# Substitutions in a minibinder against an ECF sigma factor

The target is an RNA polymerase sigma-70 factor of the ECF subfamily, from Pseudoteredinibacter: MNNSVAPQLTSSPAQIELWVLEAQAGDQQAIARLYQHFAKALERYALLQCSNKELAFDACQDSWESCCRKLKQLQDPAAFRAWIFRAVRNRITDLARKGLAEDQRKSHLELEQEQHIAEDRNHPLEEGLNLWKAVNALPLQERQCVYLFYQEEFSVKEIALTLGIADGTVKSQLSRGREHLRSALSTL

The starting design is an 86-residue minibinder: DDDDDDEYERRKKRFIRKVTKKASKKMLKIYRKGKKNGEPDDEVIEKMKKVLRKARRQLRRQGYNDDDDREFVRLKALFDILVPPD

Modelled complex:
């Protein structure tokens, strides 16, 4: 088998663009390769925004299915990564609003108890990786910018597209995020 | 067999996580000590670079040197965030 020394470079931006073009032409293997490449990254990104693991995973599945149905509408294959991440972000927002409405039907006492449980960022194997805890404590927009920039290696332009904000705002959010992280990490 | 490939990936993930977890703890210790003791930034940065280089060498000795470095990307992110802006 095998072969395939070329597939060892499969995560390059050019390779992703090729898979998008192939998937747009109906190639089901290309769709599977895109899923394999992005699935865990999307789950991590969703969990950044939402402590409810079940809701985060549902958002990823919903977004993936929706984006696959709309794949031919994507005019620029190079924008696929920003496009799918934005879909996840938007779906999380929608599902969180639905969950918030259900919480408001509960008593105030029960709502306060669920907030404490929902803030459980239990990553038992993350004990020695204080950066991740500090990132999770950032305000949401800083958190998303820092995660996308450093963990997923998005460009400023890609982050701007994903979040629907200006390039300059991304740069200022990264600067503030770095400052907050340095402060938090110096005292831990 | 698929079971053998799964076991290889589990061993690989476990090793990379162990190396990067140890390196991140050491890097943070160096950073905090430098801040507490007022050490020059360039000396603190060089110490953290050595930690990063050692972690990279440990991964390369096991043949891990490609997209499977996601935990190493997190370690690099920690370094880049801790280095003061220009």
């Amino acid at each position: 088998m095998n072969n395939s020394v070329a597939p060892q470079l499969t995560s390059s931006p050019a390779q992703i663009e090729l898979w998008v073009l192939e998937a747009q032409a109906g190639d089901q293997q290309a769709i599977a390769r895109l899923y394999q490449h992005f699935a865990k990254a999307l789950e991590r990104y969703a969990l950044l925004q939402c402590s409810n693991k079940e809701l985060a995973f549902d958002a990823c599945q919903d977004s993936w299915e929706s984006c696959c149905r709309k794949l031919k509408q994507l005019q620029d294959p190079a924008a696929f990564r920003a496009w799918i991440f934005r879909a996840v972000r938007n779906r999380i927002t929608d599902l969180a609003r639905k969950g918030l409405a259900e919480d408001q039907r509960k008593s105030h006492l029960e709502l306060e108890q669920e907030q404490h449980i929902a803030e459980d960022r239990n990553h038992p194997l993350e004990e020695g990786l204080n950066l991740w805890k500090a990132v999770n404590a950032l305000p949401l927009q800083e958190r998303q910018c820092v995660y996308l920039f450093y963990q997923e290696e998005f460009s400023v332009k890609e982050i701007a597209l994903t979040l629907g904000i200006a390039d300059g705002t991304v740069k200022s959010q990264l600067s503030r995020g770095r400052e907050h992280l340095r402060s938090a990490l110096s005292t831990l | 067999d698929d079971d053998d490939d799964d076991e290889y990936e589990r061993r690989k993930k476990r090793f990379i996580r162990k190396v990067t977890k140890k390196a991140s703890k050491k890097m943070l210790k160096i950073y905090r000590k430098g801040k507490k003791n007022g050490e020059p930034d360039d000396e603190v940065i060089e110490k953290m670079k050595k930690v990063l280089r050692k972690a990279r060498r440990q991964l390369r000795r096991q043949g891990y040197n490609d997209d499977d470095d996601r935990e190493f990307v997190r370690l690099k992110a920690l370094f880049d965030i801790l280095v003061p802006p220009d």

The site is largely helical and comprises target P124 to W132, which includes a short loop, together with R44, Y150, Q151 and the C-terminal stretch from R178 to L188. At the start, L28, Y31 and R32 of binder helix 1 meet that C-terminal stretch. On binder helix 3, V73 and R74 lie against target Q151, A77 against Y150, L78 against L131 and L82 against L185, while I81 sits among L131, Y150 and L181.

All structures and binding outcomes described here are computed rather than measured. Each design derives from the running best and is compared with it.

## Design 1: K25Q, R70Y and D80F

Together, K25Q, R70Y and D80F are predicted to impair binding. On helix 3, Y70 rests against target R44 and Q151, removing a like-charge pairing with R44 but also a salt bridge to E152. F80 meets target Y150 more fully than the aspartate does, while position 25 stays outside the interface. The binder moves, separating its R74 from target Q151 and its L82 from target L185, and these losses may outweigh the new aromatic contacts.

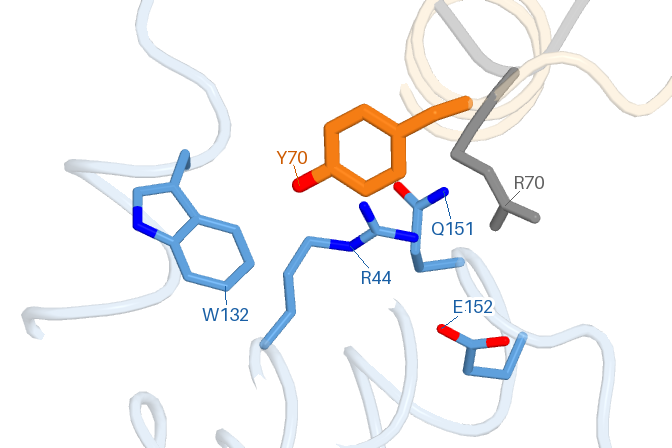
R70Y beside target R44, W132, Q151 and E152, with the old side chain in gray, the new one in orange and target residues in blue. Throughout, dashed lines are the polar contacts of just the one model drawn; the discussion ignores those that don't recur across predictions.

## Design 2: D66N and I81L

The calculation strongly disfavors D66N with I81L. Loop position 66 has no lasting contact with the target in either form. L81 retains the isoleucine's contacts with target L131, Y150 and L181 and its backbone hydrogen bond to R182, and adds R178. The contacts therefore do not explain the result. Side-chain branching at 81 could matter, but so could the charge lost at 66.

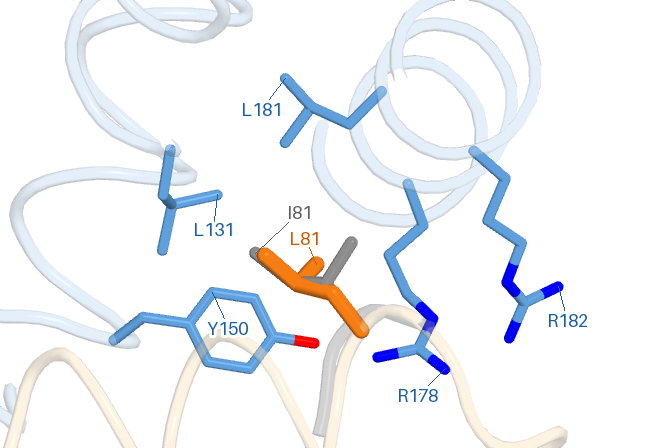
I81L among target L131, Y150, R178, L181 and R182.

## Design 3: E71R and L82F

With E71R and L82F, the design is predicted to bind far worse. Beforehand, binder E71 only grazes target L129, and L82 lies against target L185. Afterward the binder cannot be placed reliably, so its new contacts are unknown. The charge reversal on helix 3 and the bulkier ring near target L185 are both plausible causes.

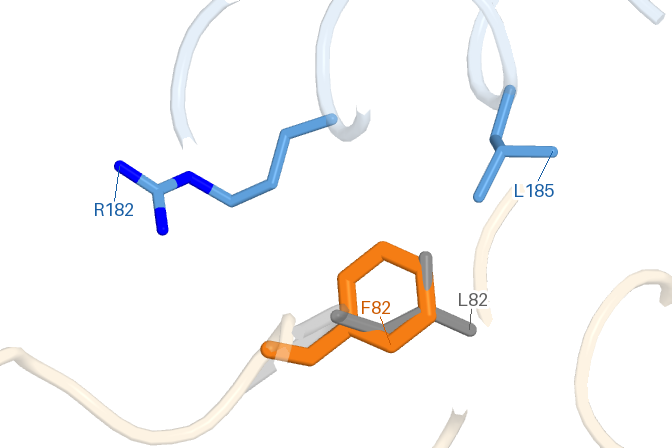
L82F with target R182 and L185.

## Design 4: R32F and L82W

R32F and L82W are predicted to destabilize the complex greatly. Binder R32 ordinarily donates hydrogen bonds to the backbone of target L185 and L188, at the end of a helix, which a phenylalanine side chain cannot do. Tryptophan at 82 may also crowd target L185. The modelled arrangement is too uncertain to distinguish these explanations.

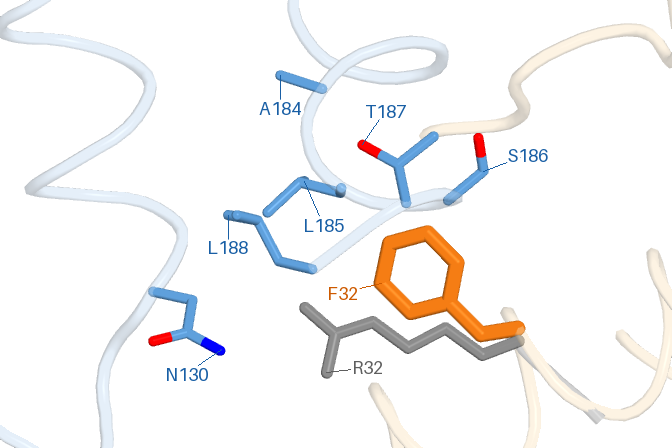
R32F, overlaid on the earlier design's pose, with target N130 and A184 to L188.

## Design 5: Y31P, R70V and L78W

The combination of Y31P, R70V and L78W is heavily disfavored by the calculation. It replaces the binder residues that meet target S186, E152 and L131, respectively, and no dependable binding mode emerges. Proline lacks the amide hydrogen needed within a helix and may distort helix 1, while tryptophan may be too large for the space beside target L131.

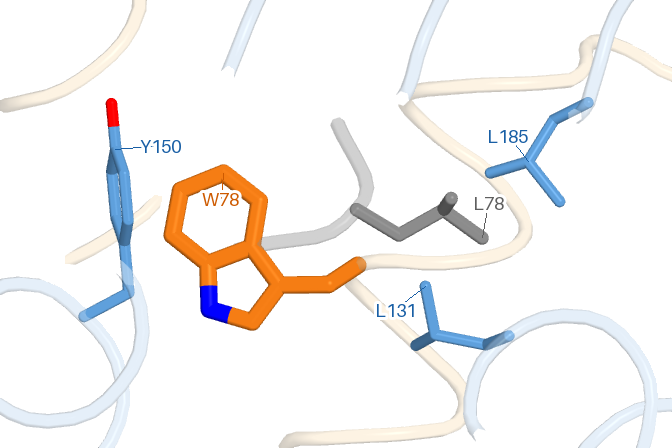
L78W near target L131, Y150 and L185.

## Design 6: D67A and E71D

D67A and E71D leave predicted binding essentially unchanged, and the starting design remains the running best. Loop position 67 does not engage the target before or after, and shortening binder E71 removes only a glancing contact with target L129. Neither original side chain appears to contribute much in this arrangement.

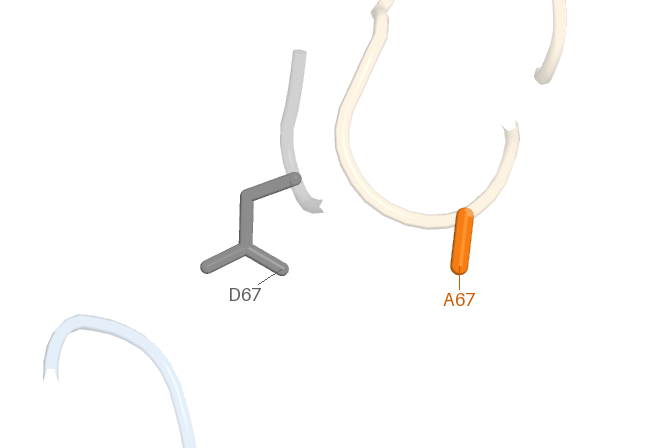
D67A, with the old binder overlaid on the new pose and no target residue near enough to draw.

## Design 7: L28F and L78V

L28F and L78V are predicted to impair binding severely. In the running best, binder L28 meets target L185 and binder L78 meets target L131, both hydrophobic pairings of leucine with leucine. The variant has no trustworthy placement. Enlarging one side chain and shortening the other may spoil the fit, even though both remain nonpolar.

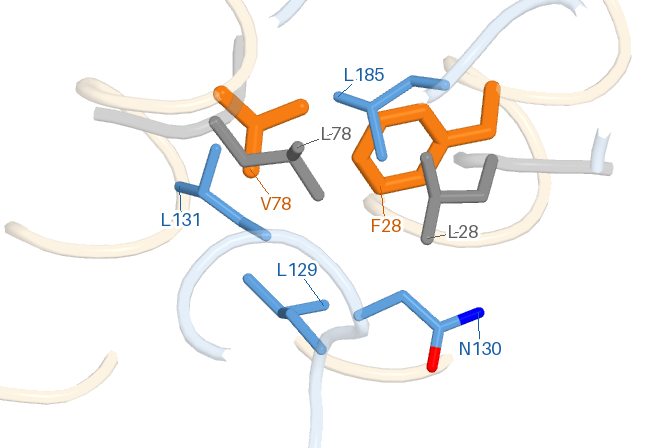
L28F and L78V with target L129, N130, L131 and L185.

## Design 8: S24E, R70L and R74G

The design carrying S24E, R70L and R74G is predicted to bind better and becomes the running best. On helix 1, S24 scarcely reaches target L129, whereas E24 lies along L129 and N130 and hydrogen-bonds to the backbone of N130 and L131. A carboxylate suits this spot because the first turn of a helix exposes amide groups that need acceptors.

Binder L70 contacts target R44 and Q151, giving up the salt bridge to E152 but removing the positive charge near R44. G74 loses the arginine's hydrogen bond to target Q151 and only brushes L129, L131, W132 and Q151, perhaps leaving room for helix 3 to settle. As the binder repositions, its D80 gains a hydrogen bond to target Y150 and its L82 leaves target L185. No single substitution can be credited, and all three are carried forward.

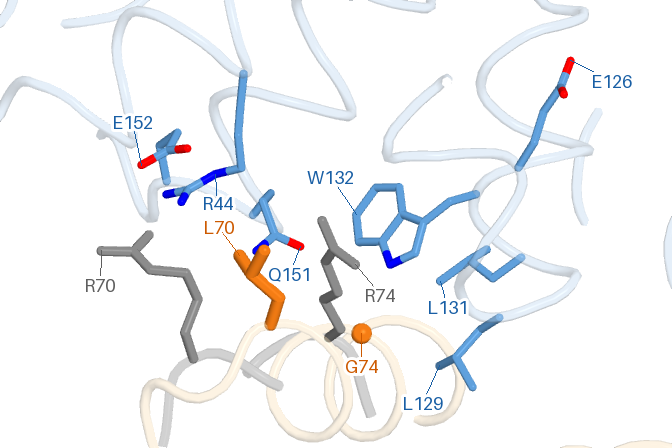
R74G and R70L with target R44, E126, L129, L131, W132, Q151 and E152.

## Design 9: E24R and R32N

E24R with R32N is strongly disfavored by the calculation. An arginine side chain at 24 cannot accept hydrogen bonds from the backbone of target N130 and L131, and asparagine at 32 is probably too short to reach the backbone of target L185. Helix 1 may thus lose both polar anchors, although the new complex is too poorly defined to show this.

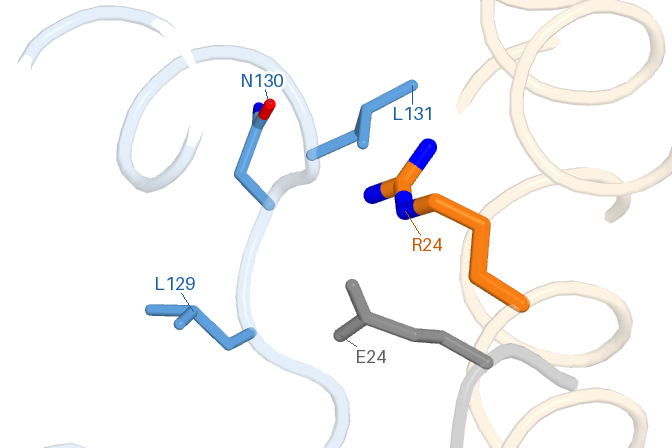
E24R beside target L129, N130 and L131.

## Design 10: E24S, Y31L and E71M

Much worse binding is predicted for E24S, Y31L and E71M, and the binder's position becomes uncertain. Restoring serine removes the carboxylate that engages target N130 and L131. L31 replaces the ring against target S186, and M71 removes a charge at the edge of target E127 to L129. Since the starting design docks with serine at 24, the reversion may not be the whole explanation.

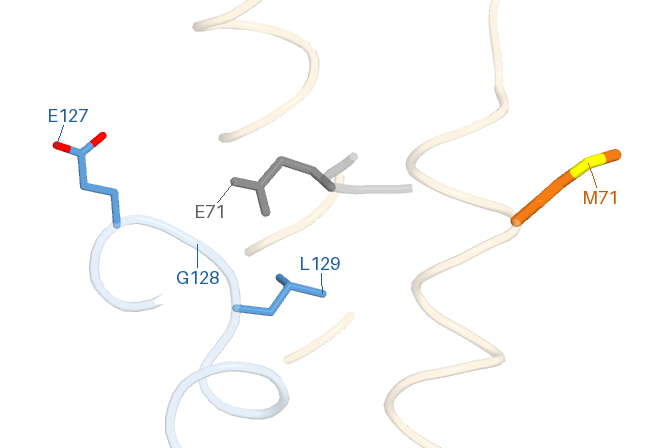
E71M, superimposed on the earlier design's pose, with target E127, G128 and L129.

## Design 11: T20N and L75D

T20N and L75D are predicted to destabilize the complex severely. Both original binder residues make only marginal contact with target L129, which hardly accounts for so large an effect, and the variant gives no reliable contacts to compare. Aspartate may be poorly tolerated near that leucine, or may weaken helix 3 itself.

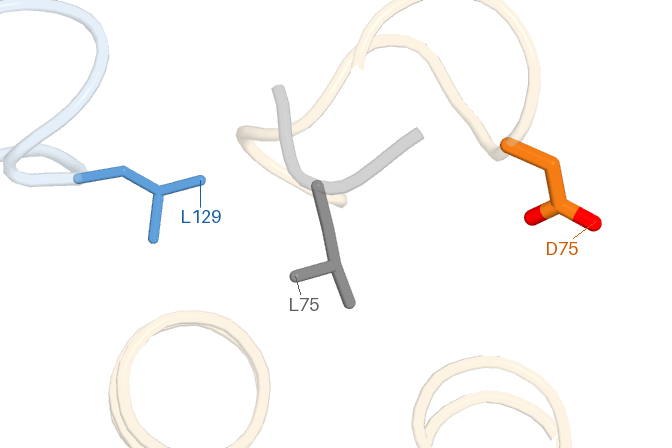
L75D, overlaid on the earlier design's pose, next to target L129.

## Design 12: L70I, I81S and P84A

The calculation disfavors L70I, I81S and P84A by a wide margin and finds no convincing placement. Binder I81 normally nestles among target L131, Y150, R178 and L181, and a small polar serine would probably leave that surface poorly covered. I70 changes the branching of the side chain facing target R44 and Q151, while A84 replaces a proline that just reaches target R182. The serine is a plausible cause, but its effect is not isolated.

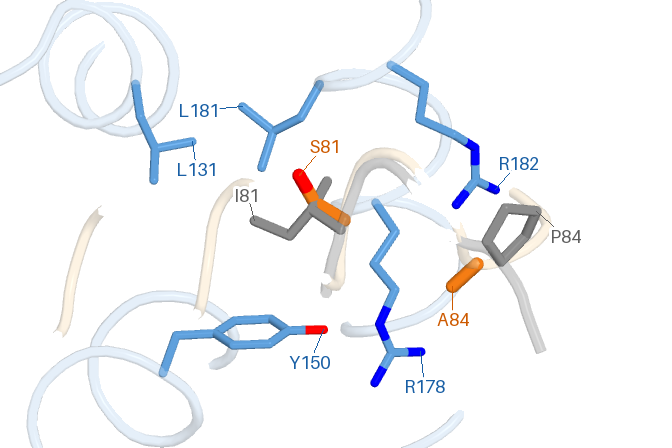
I81S and P84A, superimposed on the earlier design's pose, with target L131, Y150, R178, L181 and R182.

## Design 13: E24K and G74L

With E24K and G74L, the design is predicted to bind much worse. Lysine cannot replace glutamate as an acceptor for the backbone of target N130 and L131. Leucine adds bulk where binder G74 lies close to target L129, L131 and W132. Either could disrupt the interface, and the variant's geometry remains unresolved.

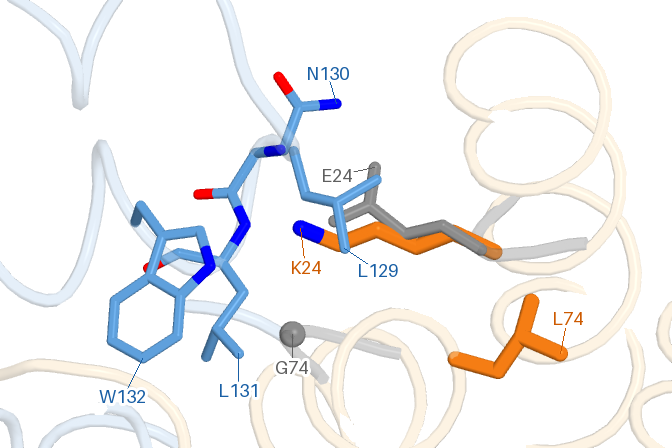
E24K and G74L, overlaid on the earlier design's pose, with target L129 to W132.

## Design 14: E24M, E71R and L75V

E24M, E71R and L75V are predicted to impair binding greatly. Binder M24 loses the hydrogen bonds to target N130 and L131 and instead skims P124 and L125. Neither R71 nor V75 holds a contact with the target. The binder is displaced, its L70 leaving target R44 and its I81 leaving target L131. This is consistent with E24 helping to set the orientation, although the other substitutions may contribute.

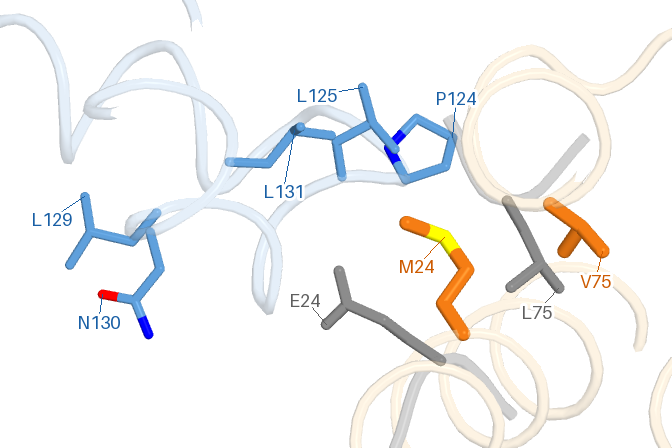
E24M and L75V with target P124, L125, L129, N130 and L131.

## Design 15: Y31W and E71D

The calculation favors Y31W with E71D, and both pass into the running best. Where binder Y31 meets only target S186, the broader indole of W31 spreads over R182, L185 and S186. D71 stays at the fringe of the target loop. Elsewhere, binder L70 gains contacts with target L125 and W132, including a backbone hydrogen bond to W132, while I81 loses target L131. Tryptophan seems the likelier contributor, since E71D is part of the neutral design 6, though that comparison involves a different background.

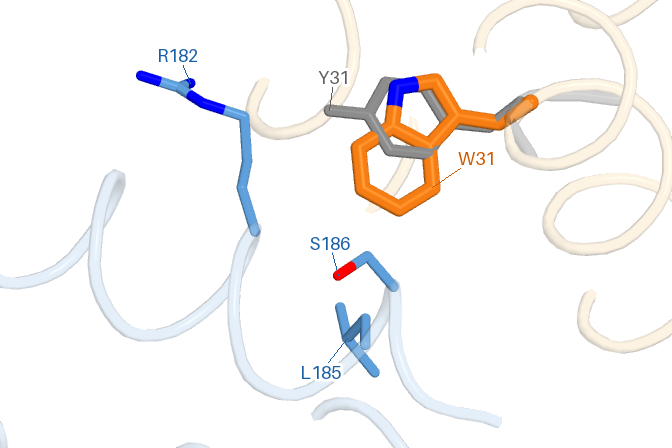
Y31W against target R182, L185 and S186.

## Design 16: D41P, Q62K and P84A

D41P, Q62K and P84A are predicted to stabilize the complex, and this design becomes the running best. Positions 41 and 62 on helix 2 make no sustained target contact before or after. Loop residue P84, by now also out of contact, gives way to an alanine that lightly touches target R178 and R182. Binder D86 gains a salt bridge to target R182 and I81 gains contact with R178, while D80 loses its hold on target Y150. Removing the proline may free the tail to reach R182, but indirect effects from helix 2 cannot be excluded.

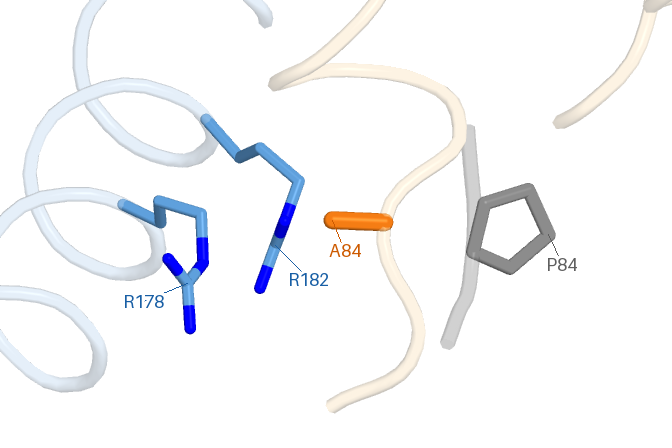
P84A near target R178 and R182, with the old binder overlaid on the new pose.

## Design 17: D69N, G74M and L75G

A far less stable complex is predicted for D69N, G74M and L75G, so none is kept. The original binder residues make only light contacts: D69 with target Q151, G74 with L129, L131 and W132, and L75 with L129. The variant cannot be positioned with any certainty. Methionine may crowd the target, and glycine at 75 may loosen helix 3.

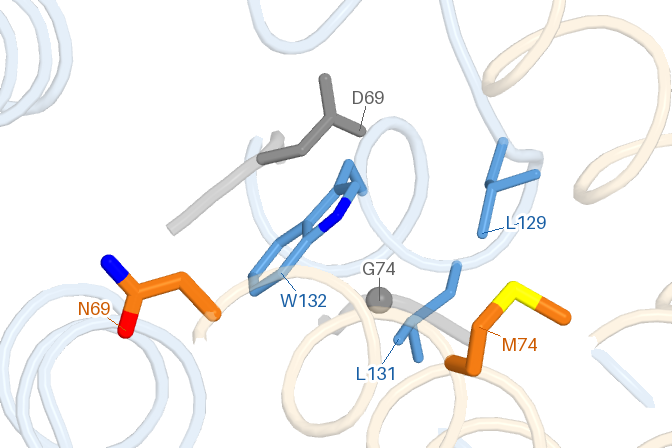
D69N and G74M, superimposed on the earlier design's pose, with target L129, L131 and W132.

## The accumulated substitutions

Design 16 is the overall best, carrying S24E, Y31W, D41P, Q62K, R70L, E71D, R74G and P84A. It is predicted to bind far better than the starting design, and its interface is modelled with confidence.

Its sequence is: DDDDDDEYERRKKRFIRKVTKKAEKKMLKIWRKGKKNGEPPDEVIEKMKKVLRKARRQLRRKGYNDDDDLDFVGLKALFDILVAPD

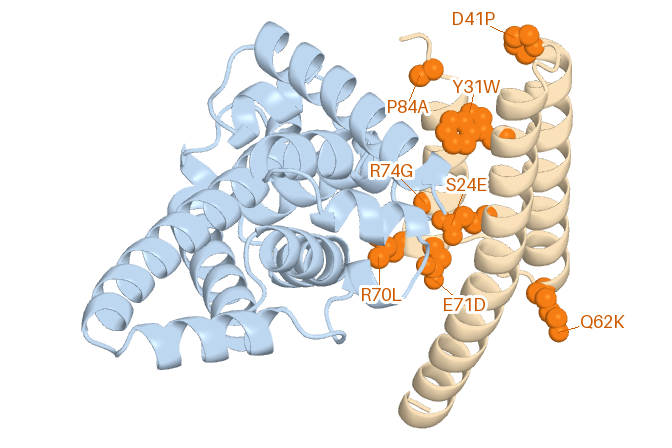
The whole final complex, with the target in pale blue, the binder in pale orange and side chains that differ from the start as orange spheres.

## What the predictions favor at this site

On binder helix 1, the predictions favor glutamate at 24 for the backbone of target N130 and L131, and arginine at 32 for the backbone of target L185 and L188. Between these anchors, leucine at 28 and a broad aromatic ring at 31 cover the target's C-terminal helix.

On helix 3, they favor aliphatic side chains of well-matched size: L70 among target R44, P124, L125, W132 and Q151, V73 at Q151, A77 at Y150, L78 at L131, and I81 among Y150, R178 and L181. Glycine at 74 suits the final orientation. At the margins, binder R17 meets target E127, binder D68 makes a backbone hydrogen bond to target Q151, and an acidic residue at 86 pairs with target R182.

The calculation disfavors designs that give up E24 or R32, put aromatic bulk at 28, 78 or 82, refill position 74, replace L75 or I81, or place proline at 31. Because every design combines substitutions, these are inferences about individual positions. Taken together, the predictions favor a closely fitted nonpolar face, held by charged side chains that satisfy the target's exposed backbone.